# Reshaping a nanobody against a bacterial DUF1579 protein

A tryptophan sits on a strand of this bacterial DUF1579 domain-containing protein, in a site that mixes aromatic rings with charged side chains. Our binder is a 113-residue nanobody. Every structure and outcome here comes from computation, not measurement.

Target: MSTHARFGFRAAVCFLVLGGLMPSWAQSAPCDQPEARQFDFWAGKWDVYEKGEQVGFNHISIIQGGCTLLEEYHGVKGPFEGKSFNYYDPSDTSWHQVWVDNSGTRLHLVGGFDGERMVMSGSRLSKGAAVIDRIAWTPHPDGTVRQVWDYSRDEGKTFTIVFDGLYRPHPDGSD

Starting nanobody: QVQLVESGGGLVQPGRSLRLSCAASGYSLVDLSMAWYRQAPGKQRELVASINLNGIITYADSVKGRFTISRDNGKNTVYLQMNSLKPEDTAVYYCNVMYFDYWGQGTQVTVSS

A model of the two together, with the target as the first chain:
Amino acid sequence: MSTHARFGFRAAVCFLVLGGLMPSWAQSAPCDQPEARQFDFWAGKWDVYEKGEQVGFNHISIIQGGCTLLEEYHGVKGPFEGKSFNYYDPSDTSWHQVWVDNSGTRLHLVGGFDGERMVMSGSRLSKGAAVIDRIAWTPHPDGTVRQVWDYSRDEGKTFTIVFDGLYRPHPDGSD
Amino acid sequence: QVQLVESGGGLVQPGRSLRLSCAASGYSLVDLSMAWYRQAPGKQRELVASINLNGIITYADSVKGRFTISRDNGKNTVYLQMNSLKPEDTAVYYCNVMYFDYWGQGTQVTVSS
């Protein structure tokens, strides 16, 4: 297997002699599949608005070499804060979010990118009744992100919007 | 925009009960994380009771066994039932949508003989 593919290899390596270099087909990094980048549009520091009023701050950072988006959310004046880990799992071909916050809420959402937006959903109990949460993130050309959270109490037949918000990039030097 | 309106406060004698209501216009409170806070003169605002998204309820130690948080999704309303009221419960009471930092203007509760 060291045939024609090595032709260019011989010429370049012999002339530049950089001993110890990795072959030109260097190994892939973990989490480098294209799907792992589908949520990168959400990375950033954001002022979060609903109906013209700021409702929170959100800082999403790409960590662990691109394997994870870390969300760090907090309210404007109140003590609420929450965090999530977001990741693509090639074993189930899905995106996952695990959310925890200082009210003790824990959520697990699963979904994927549909070519225009990220959509995830998950089930929870509210007073013993099943509720399906659904969240959609849509990137806009102007650098904003729309986030819609709705829920169903009838097993996904109808949904009620509980949040329809806009992420605006946080101005420099004000955080 | 989103307005939370607390009601049901007033002047009562020690040992009596009040029920506070929190209603919203233009916003659904159904199955959201909700909290009641209170602020006495010269003190910081403190958590009284909350319900999170998983339905877990938290009470401040000073109100456990006397206060009950509840909600009526059909009326888009969250309640705080306050029994066995004490002078130290005197405060302005606020409801709050935890995730989105929405607050009402508050309702005064005064417990005095």
């Amino acid at each position: 297997m060291s045939t024609h593919a090595r032709f260019g290899f011989r010429a370049a390596v012999c002339f530049l002699v950089l001993g110890g270099l990795m072959p030109s087909w260097a190994q892939s990094a973990p989490c480098d599949q294209p799907e792992a980048r589908q949520f990168d549009f959400w990375a950033g520091k954001w002022d979060v608005y609903e109906k013209g009023e700021q409702v929170g701050f959100n800082h999403i950072s790409i960590i662990q070499g691109g394997c994870t988006l870390l969300e760090e959310y907090h309210g404007v004046k109140g003590p609420f804060e929450g965090k999530s880990f977001n990741y693509y799992d090639p074993s189930d071909t899905s995106w996952h979010q695990v959310w925890v916050d200082n009210s003790g809420t824990r959520l697990h959402l699963v979904g994927g990118f549909d070519g225009e937006r990220m959509v995830m959903s998950g089930s929870r109990l509210s007073k013993g009744a099943a509720v399906i949460d659904r969240i959609a993130w849509t990137p806009h050309p102007d650098g904003t992100v729309r986030q819609v959270w709705d829920y169903s109490r009838d097993e996904g037949k109808t949904f009620t919007i509980v949040f329809d918000g806009l992420y605006r990039p946080h101005p420099d030097g004000s955080d | 925009q989103v307005q939370l309106v607390e009601s049901g406060g007033g002047l009562v004698q020690p040992g009596r009960s009040l029920r506070l209501s929190c209603a919203a216009s233009g916003y659904s409170l159904v199955d959201l994380s909700m909290a009641w806070y209170r602020q006495a003169p010269g003190k910081q605002r403190e958590l009284v009771a909350s319900i999170n998204l998983n339905g877990i309820i938290t009470y401040a130690d000073s109100v456990k066994g006397r206060f009950t948080i509840s909600r009526d999704n059909g009326k888009n309303t969250v309640y705080l039932q306050m029994n066995s009221l004490k002078p130290e419960d005197t405060a302005v009471y606020y409801c709050n949508v935890m995730y989105f930092d929405y607050w009402g203007q508050g309702t005064q509760v005064t417990v005095s003989s």

Numbering is sequential along each chain, with no antibody scheme. The tryptophan is target W149, which binder L32 (CDR1), L53 (CDR2), Y99 and F100 (CDR3) all touch at the start. Each design makes swaps in the parent, the best binder so far.

1. Q: Does D31A/D101E/Y102E push predicted affinity up or down? A: Far down, and the pose changes. Binder residue 31 loses its salt bridge to target R153. In CDR3, hydrogen bonds to target E50 and the V76–G78 backbone disappear, and both new glutamates rest on target L125 instead. No single swap can be blamed.

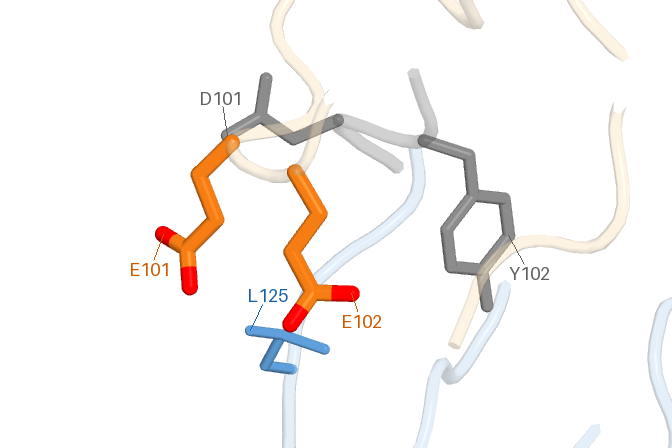
D101E/Y102E near target L125, with the old binder overlaid on the new pose, old side chains gray, new ones orange and target residues blue. Dashes in these pictures mark polar contacts in a single prediction; the text follows the consensus of the predictions, so the two can differ.

2. Q: Is Y27A/G55H/Y99R expected to weaken binding? A: No, it is about equivalent. Binder A27 gives up a hydrogen bond to the target V162 backbone, while H55, in CDR2, reaches target K127. Binder R99 keeps the tyrosine's packing on target F80 and W149 and adds target W99. Gains and losses may cancel.

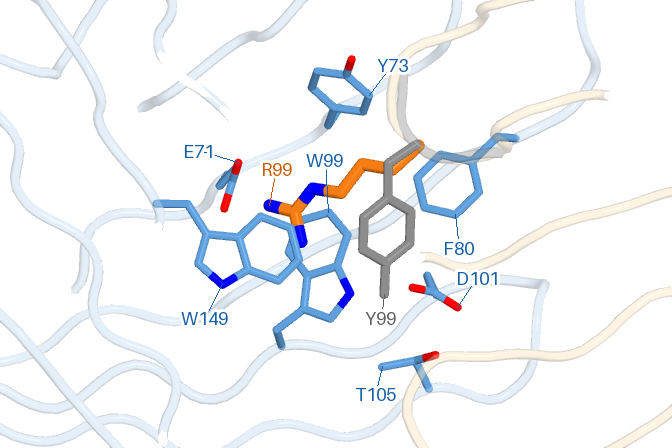
Y99R with target Y73, F80, W99 and W149.

3. Q: Any predicted benefit from G55D? A: No benefit, no harm. The glycine has no steady contact, whereas the aspartate leans on target S126 and hydrogen-bonds to the backbone of target K127. The new bond may merely replace one to water.

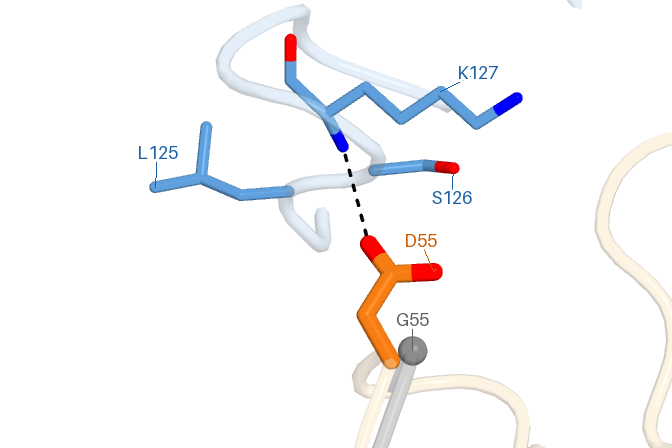
G55D beside target L125, S126 and K127.

4. Q: Is D31E/L53Y/D101S a weaker or stronger partner in the model? A: Far weaker, with no reliable pose. The parent's L53 nestles among target T105, L107, R124 and W149, where tyrosine may be too bulky, but the two altered aspartates could also contribute.

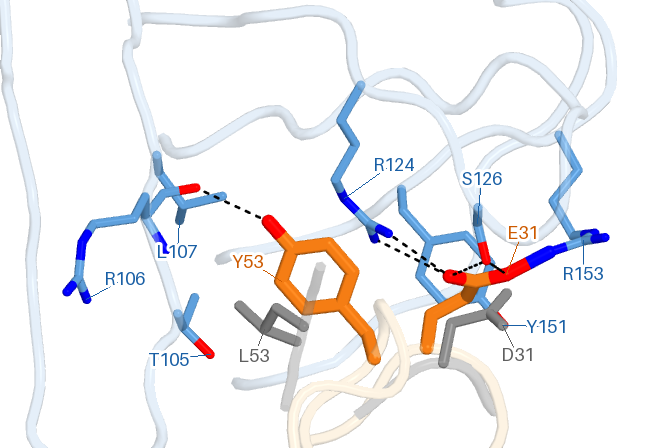
L53Y and D31E near target T105, L107, R124 and R153.

5. Q: Does N54Y/Y99F/D101N retain less predicted affinity than the parent? A: Yes, far less. Binder Y54 still bonds to the target R106 backbone, but F99 lacks the hydroxyl that reached target D101. Binder N101 drops the aspartate's hydrogen bonds to the target V76–G78 loop, plausibly because an amide accepts them less well than a carboxylate.

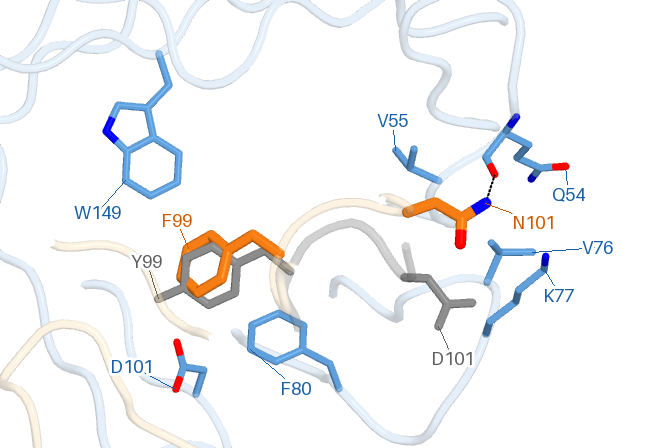
Y99F/D101N with target V76, K77, F80 and D101.

6. Q: Which way does Y99M move predicted affinity? A: Up, making this the new parent. Methionine loses the hydrogen bond to target D101, keeps the backbone bond to target Y73, and packs against target F80, W149 and now W99. A flexible, nonpolar chain may suit these rings, though arginine and phenylalanine made the same contacts, so contacts alone don't explain the gain.

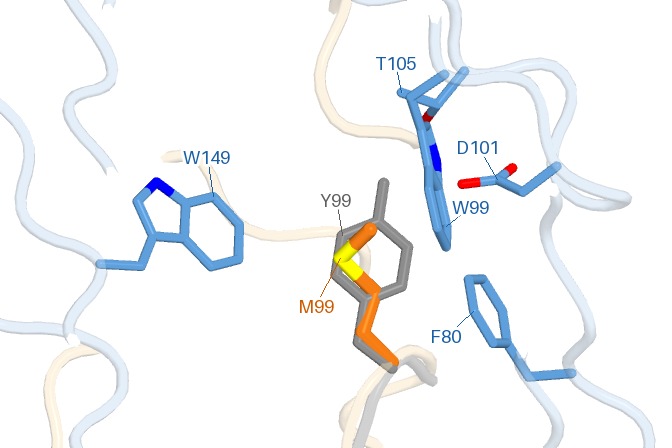
Y99M among target F80, W99 and W149.

7. Q: Would N52Q/G55I/M98Y make a weaker binder in the model? A: Yes, much weaker, and it finds no convincing pose. In the parent, N52 hydrogen-bonds to the backbone of target S103 and G104, and M98 lies against target F80 and S103. All three swaps add bulk, so crowding is one possibility.

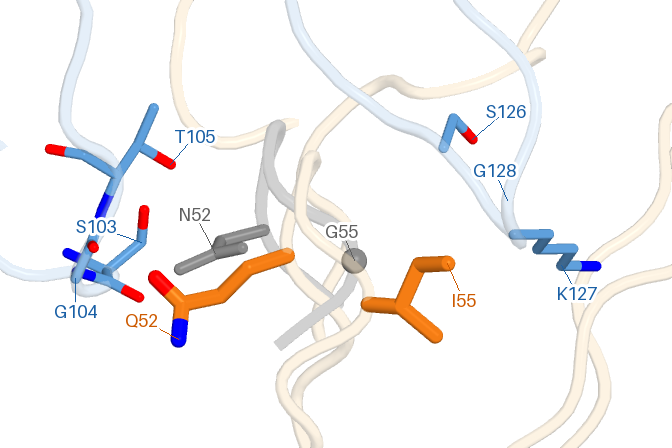
N52Q/G55I near target S103, G104, S126 and K127.

8. Q: Does D101M bring any predicted benefit? A: None, it's a liability. Methionine lies against target G75, G78 and F80, but the aspartate's hydrogen bonds to the target V76–G78 backbone are gone. Nonpolar contact seems a poor substitute at this loop.

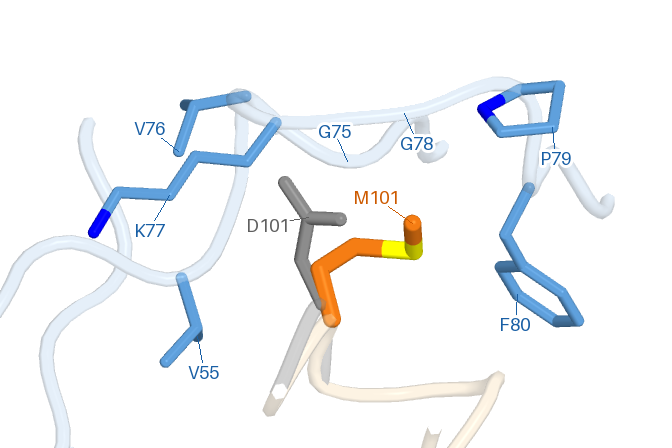
D101M beside the target loop from V76 to F80.

9. Q: Is the L53M variant predicted to be weaker or stronger? A: Apparently neither. Methionine reproduces leucine's packing and its backbone bonds to target T105 and R124. Elsewhere, binder S33 gains hydrogen bonds to target S103 and T105, without a clear payoff.

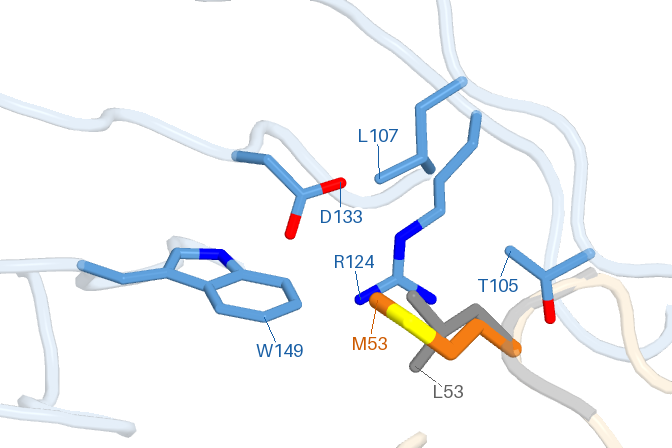
L53M among target T105, L107, R124 and W149.

10. Q: Does D31L/L32I/G55S hold less modelled affinity than the parent? A: No, about the same. Binder L31 trades the salt bridge with target R153 for packing on that arginine and target Y151. Binder I32 loses touch with target W149, while S55 hydrogen-bonds to target S126. The salt bridge looks dispensable.

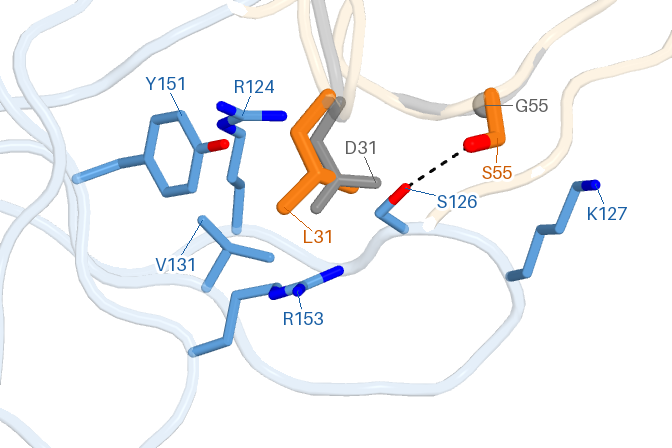
D31L/G55S with target S126, K127, Y151 and R153.

11. Q: Does N54D/G55N/F100M send predicted affinity up or down? A: Neither, it seems. Binder D54 exchanges a hydrogen bond to the target R106 backbone for a salt bridge with target R124, and N55 bonds to target S126. Binder M100 leaves target W149 for V162 but stays on target V55 and F163, perhaps enough nonpolar contact to stand in for the ring.

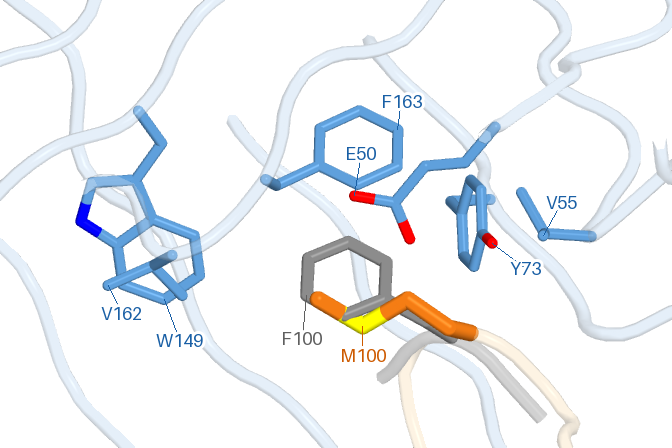
F100M with target V55, W149, V162 and F163.

12. Q: Is V30S expected to loosen the binder's grip? A: No, it comes out level. In CDR1, serine keeps the backbone bond to target Y151 and sheds valine's packing on target Y151 and R153, which suggests that packing is worth little.

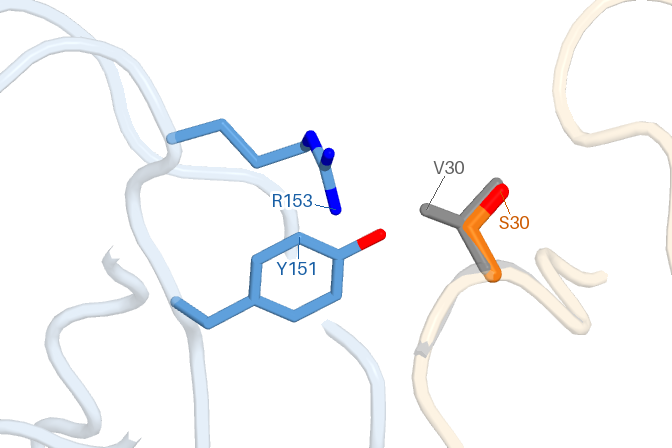
V30S beside target Y151 and R153.

13. Q: Is anything gained from L53H in the prediction? A: No, it does harm. Histidine forms new hydrogen bonds with target R124 and D133, but loses leucine's packing on target L107 and the backbone bond to target T105. Several CDR1 hydrogen bonds also vanish. A rigid, polar ring appears to fit this pocket poorly.

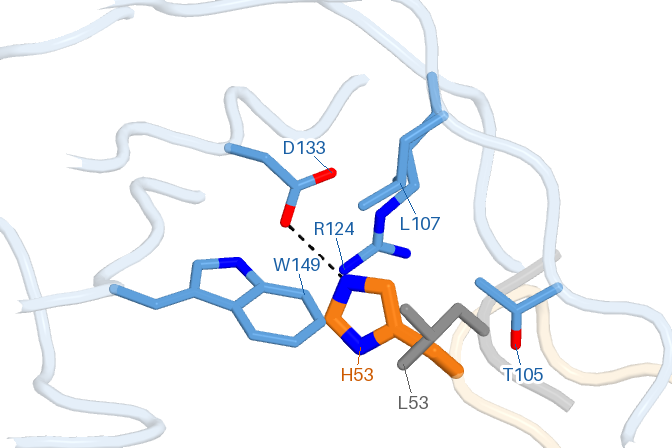
L53H among target T105, L107, R124 and D133.

14. Q: Does the model make D31I/L53M/D101S a weaker or stronger partner? A: Stronger, and it becomes the parent, carrying Y99M along. Binder I31 gives up the salt bridge and packs on target Y151 and V162. Binder M53 keeps leucine's contacts, and the small S101 still hydrogen-bonds to the backbone of target V76 and K77. L53M alone was neutral, so the gain probably involves the other swaps, whose shares can't be separated.

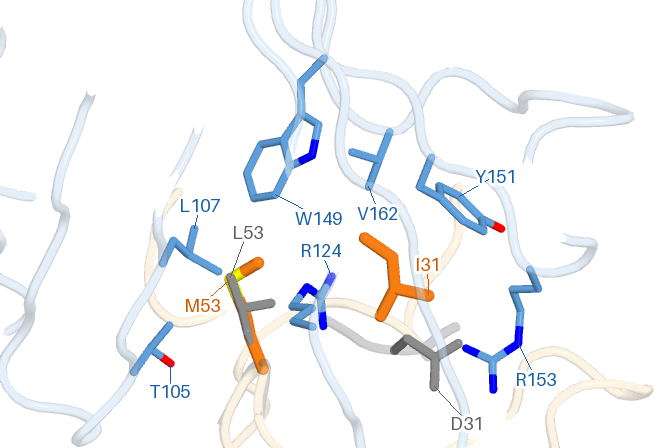
L53M and D31I with target L107, W149, Y151 and V162.

15. Q: Does N54L keep less of the parent's predicted affinity? A: No, it keeps about as much. Leucine cannot make asparagine's hydrogen bond to the target R106 backbone, but its packing on target T105 and R124 may compensate.

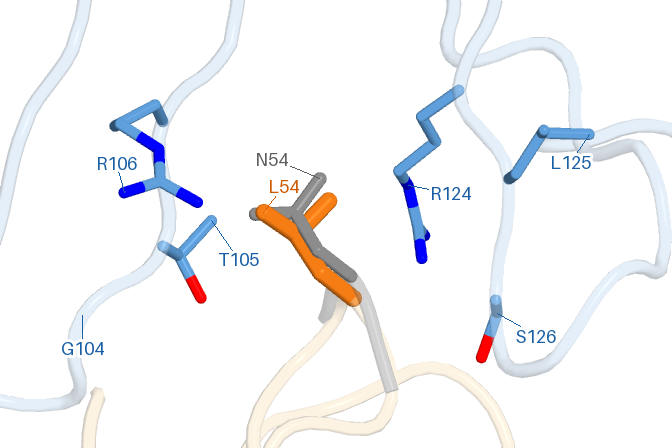
N54L near target T105, R106 and R124.

16. Q: Will L32V/F100Y/S101R raise or lower predicted affinity? A: Lower it sharply, leaving no trustworthy pose. Valine shortens a binder side chain that touched target W149, tyrosine brings a hydroxyl to a nonpolar patch, and arginine puts bulk and positive charge by target K77. Any of these could be responsible.

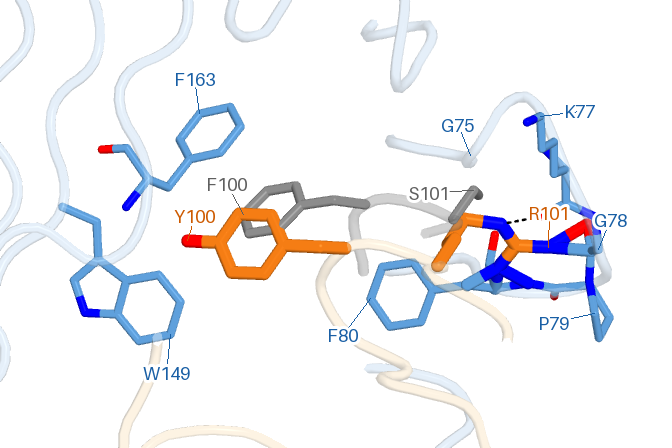
S101R and F100Y near target K77, F80, W149 and F163.

17. Q: Might I31R/L32R/G55L weaken modelled binding? A: Yes, greatly, and no dependable pose emerges. The parent's I31 and L32 cover target Y151, V162 and W149. Arginines there would bring charge to that surface, close to target R124 and R153, a plausible but untested cause.

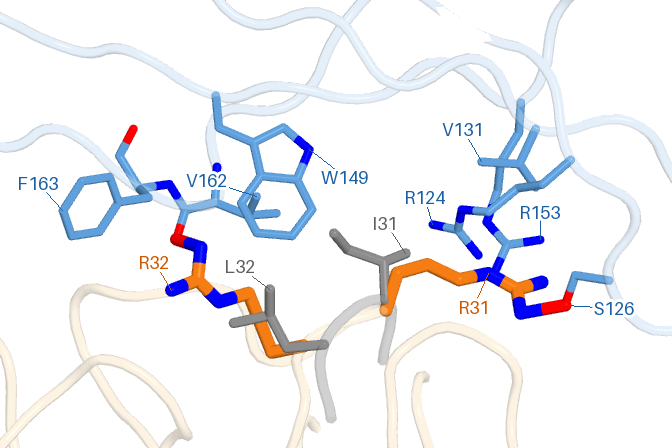
I31R/L32R near target R124, W149, R153 and V162.

The best binder is design 14, which carries D31I/L53M/Y99M/D101S. It has a confidently modelled interface and is predicted to bind far better than the start.

Final nanobody: QVQLVESGGGLVQPGRSLRLSCAASGYSLVILSMAWYRQAPGKQRELVASINMNGIITYADSVKGRFTISRDNGKNTVYLQMNSLKPEDTAVYYCNVMMFSYWGQGTQVTVSS

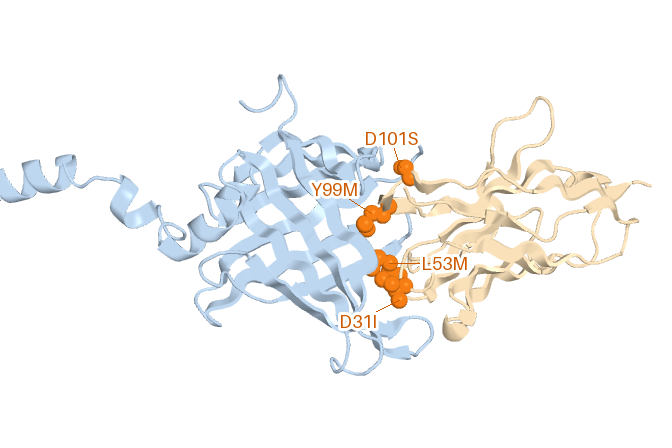
The final complex, with the target pale blue, the binder pale orange and side chains that differ from the start as orange spheres.

So what does this target want? The predictions favor nonpolar side chains around target W149: leucine at binder position 32, leucine or methionine at 53, methionine at 99, and phenylalanine or perhaps methionine at 100. Binder position 31 can do without its charge, and isoleucine there covers target Y151 and V162. At binder position 101, they favor a short hydrogen-bonding side chain, aspartate or serine, facing the target V76–K77 backbone.

Binder positions 30, 54 and 55 look tolerant, and added contacts at 54 and 55 bring no evident gain. The predictions argue against histidine at binder position 53 and methionine at 101. More tentatively, since these appear only in combination, they also discourage tyrosine at 53, extra bulk at 52 and 98, and arginine at 31, 32 or 101.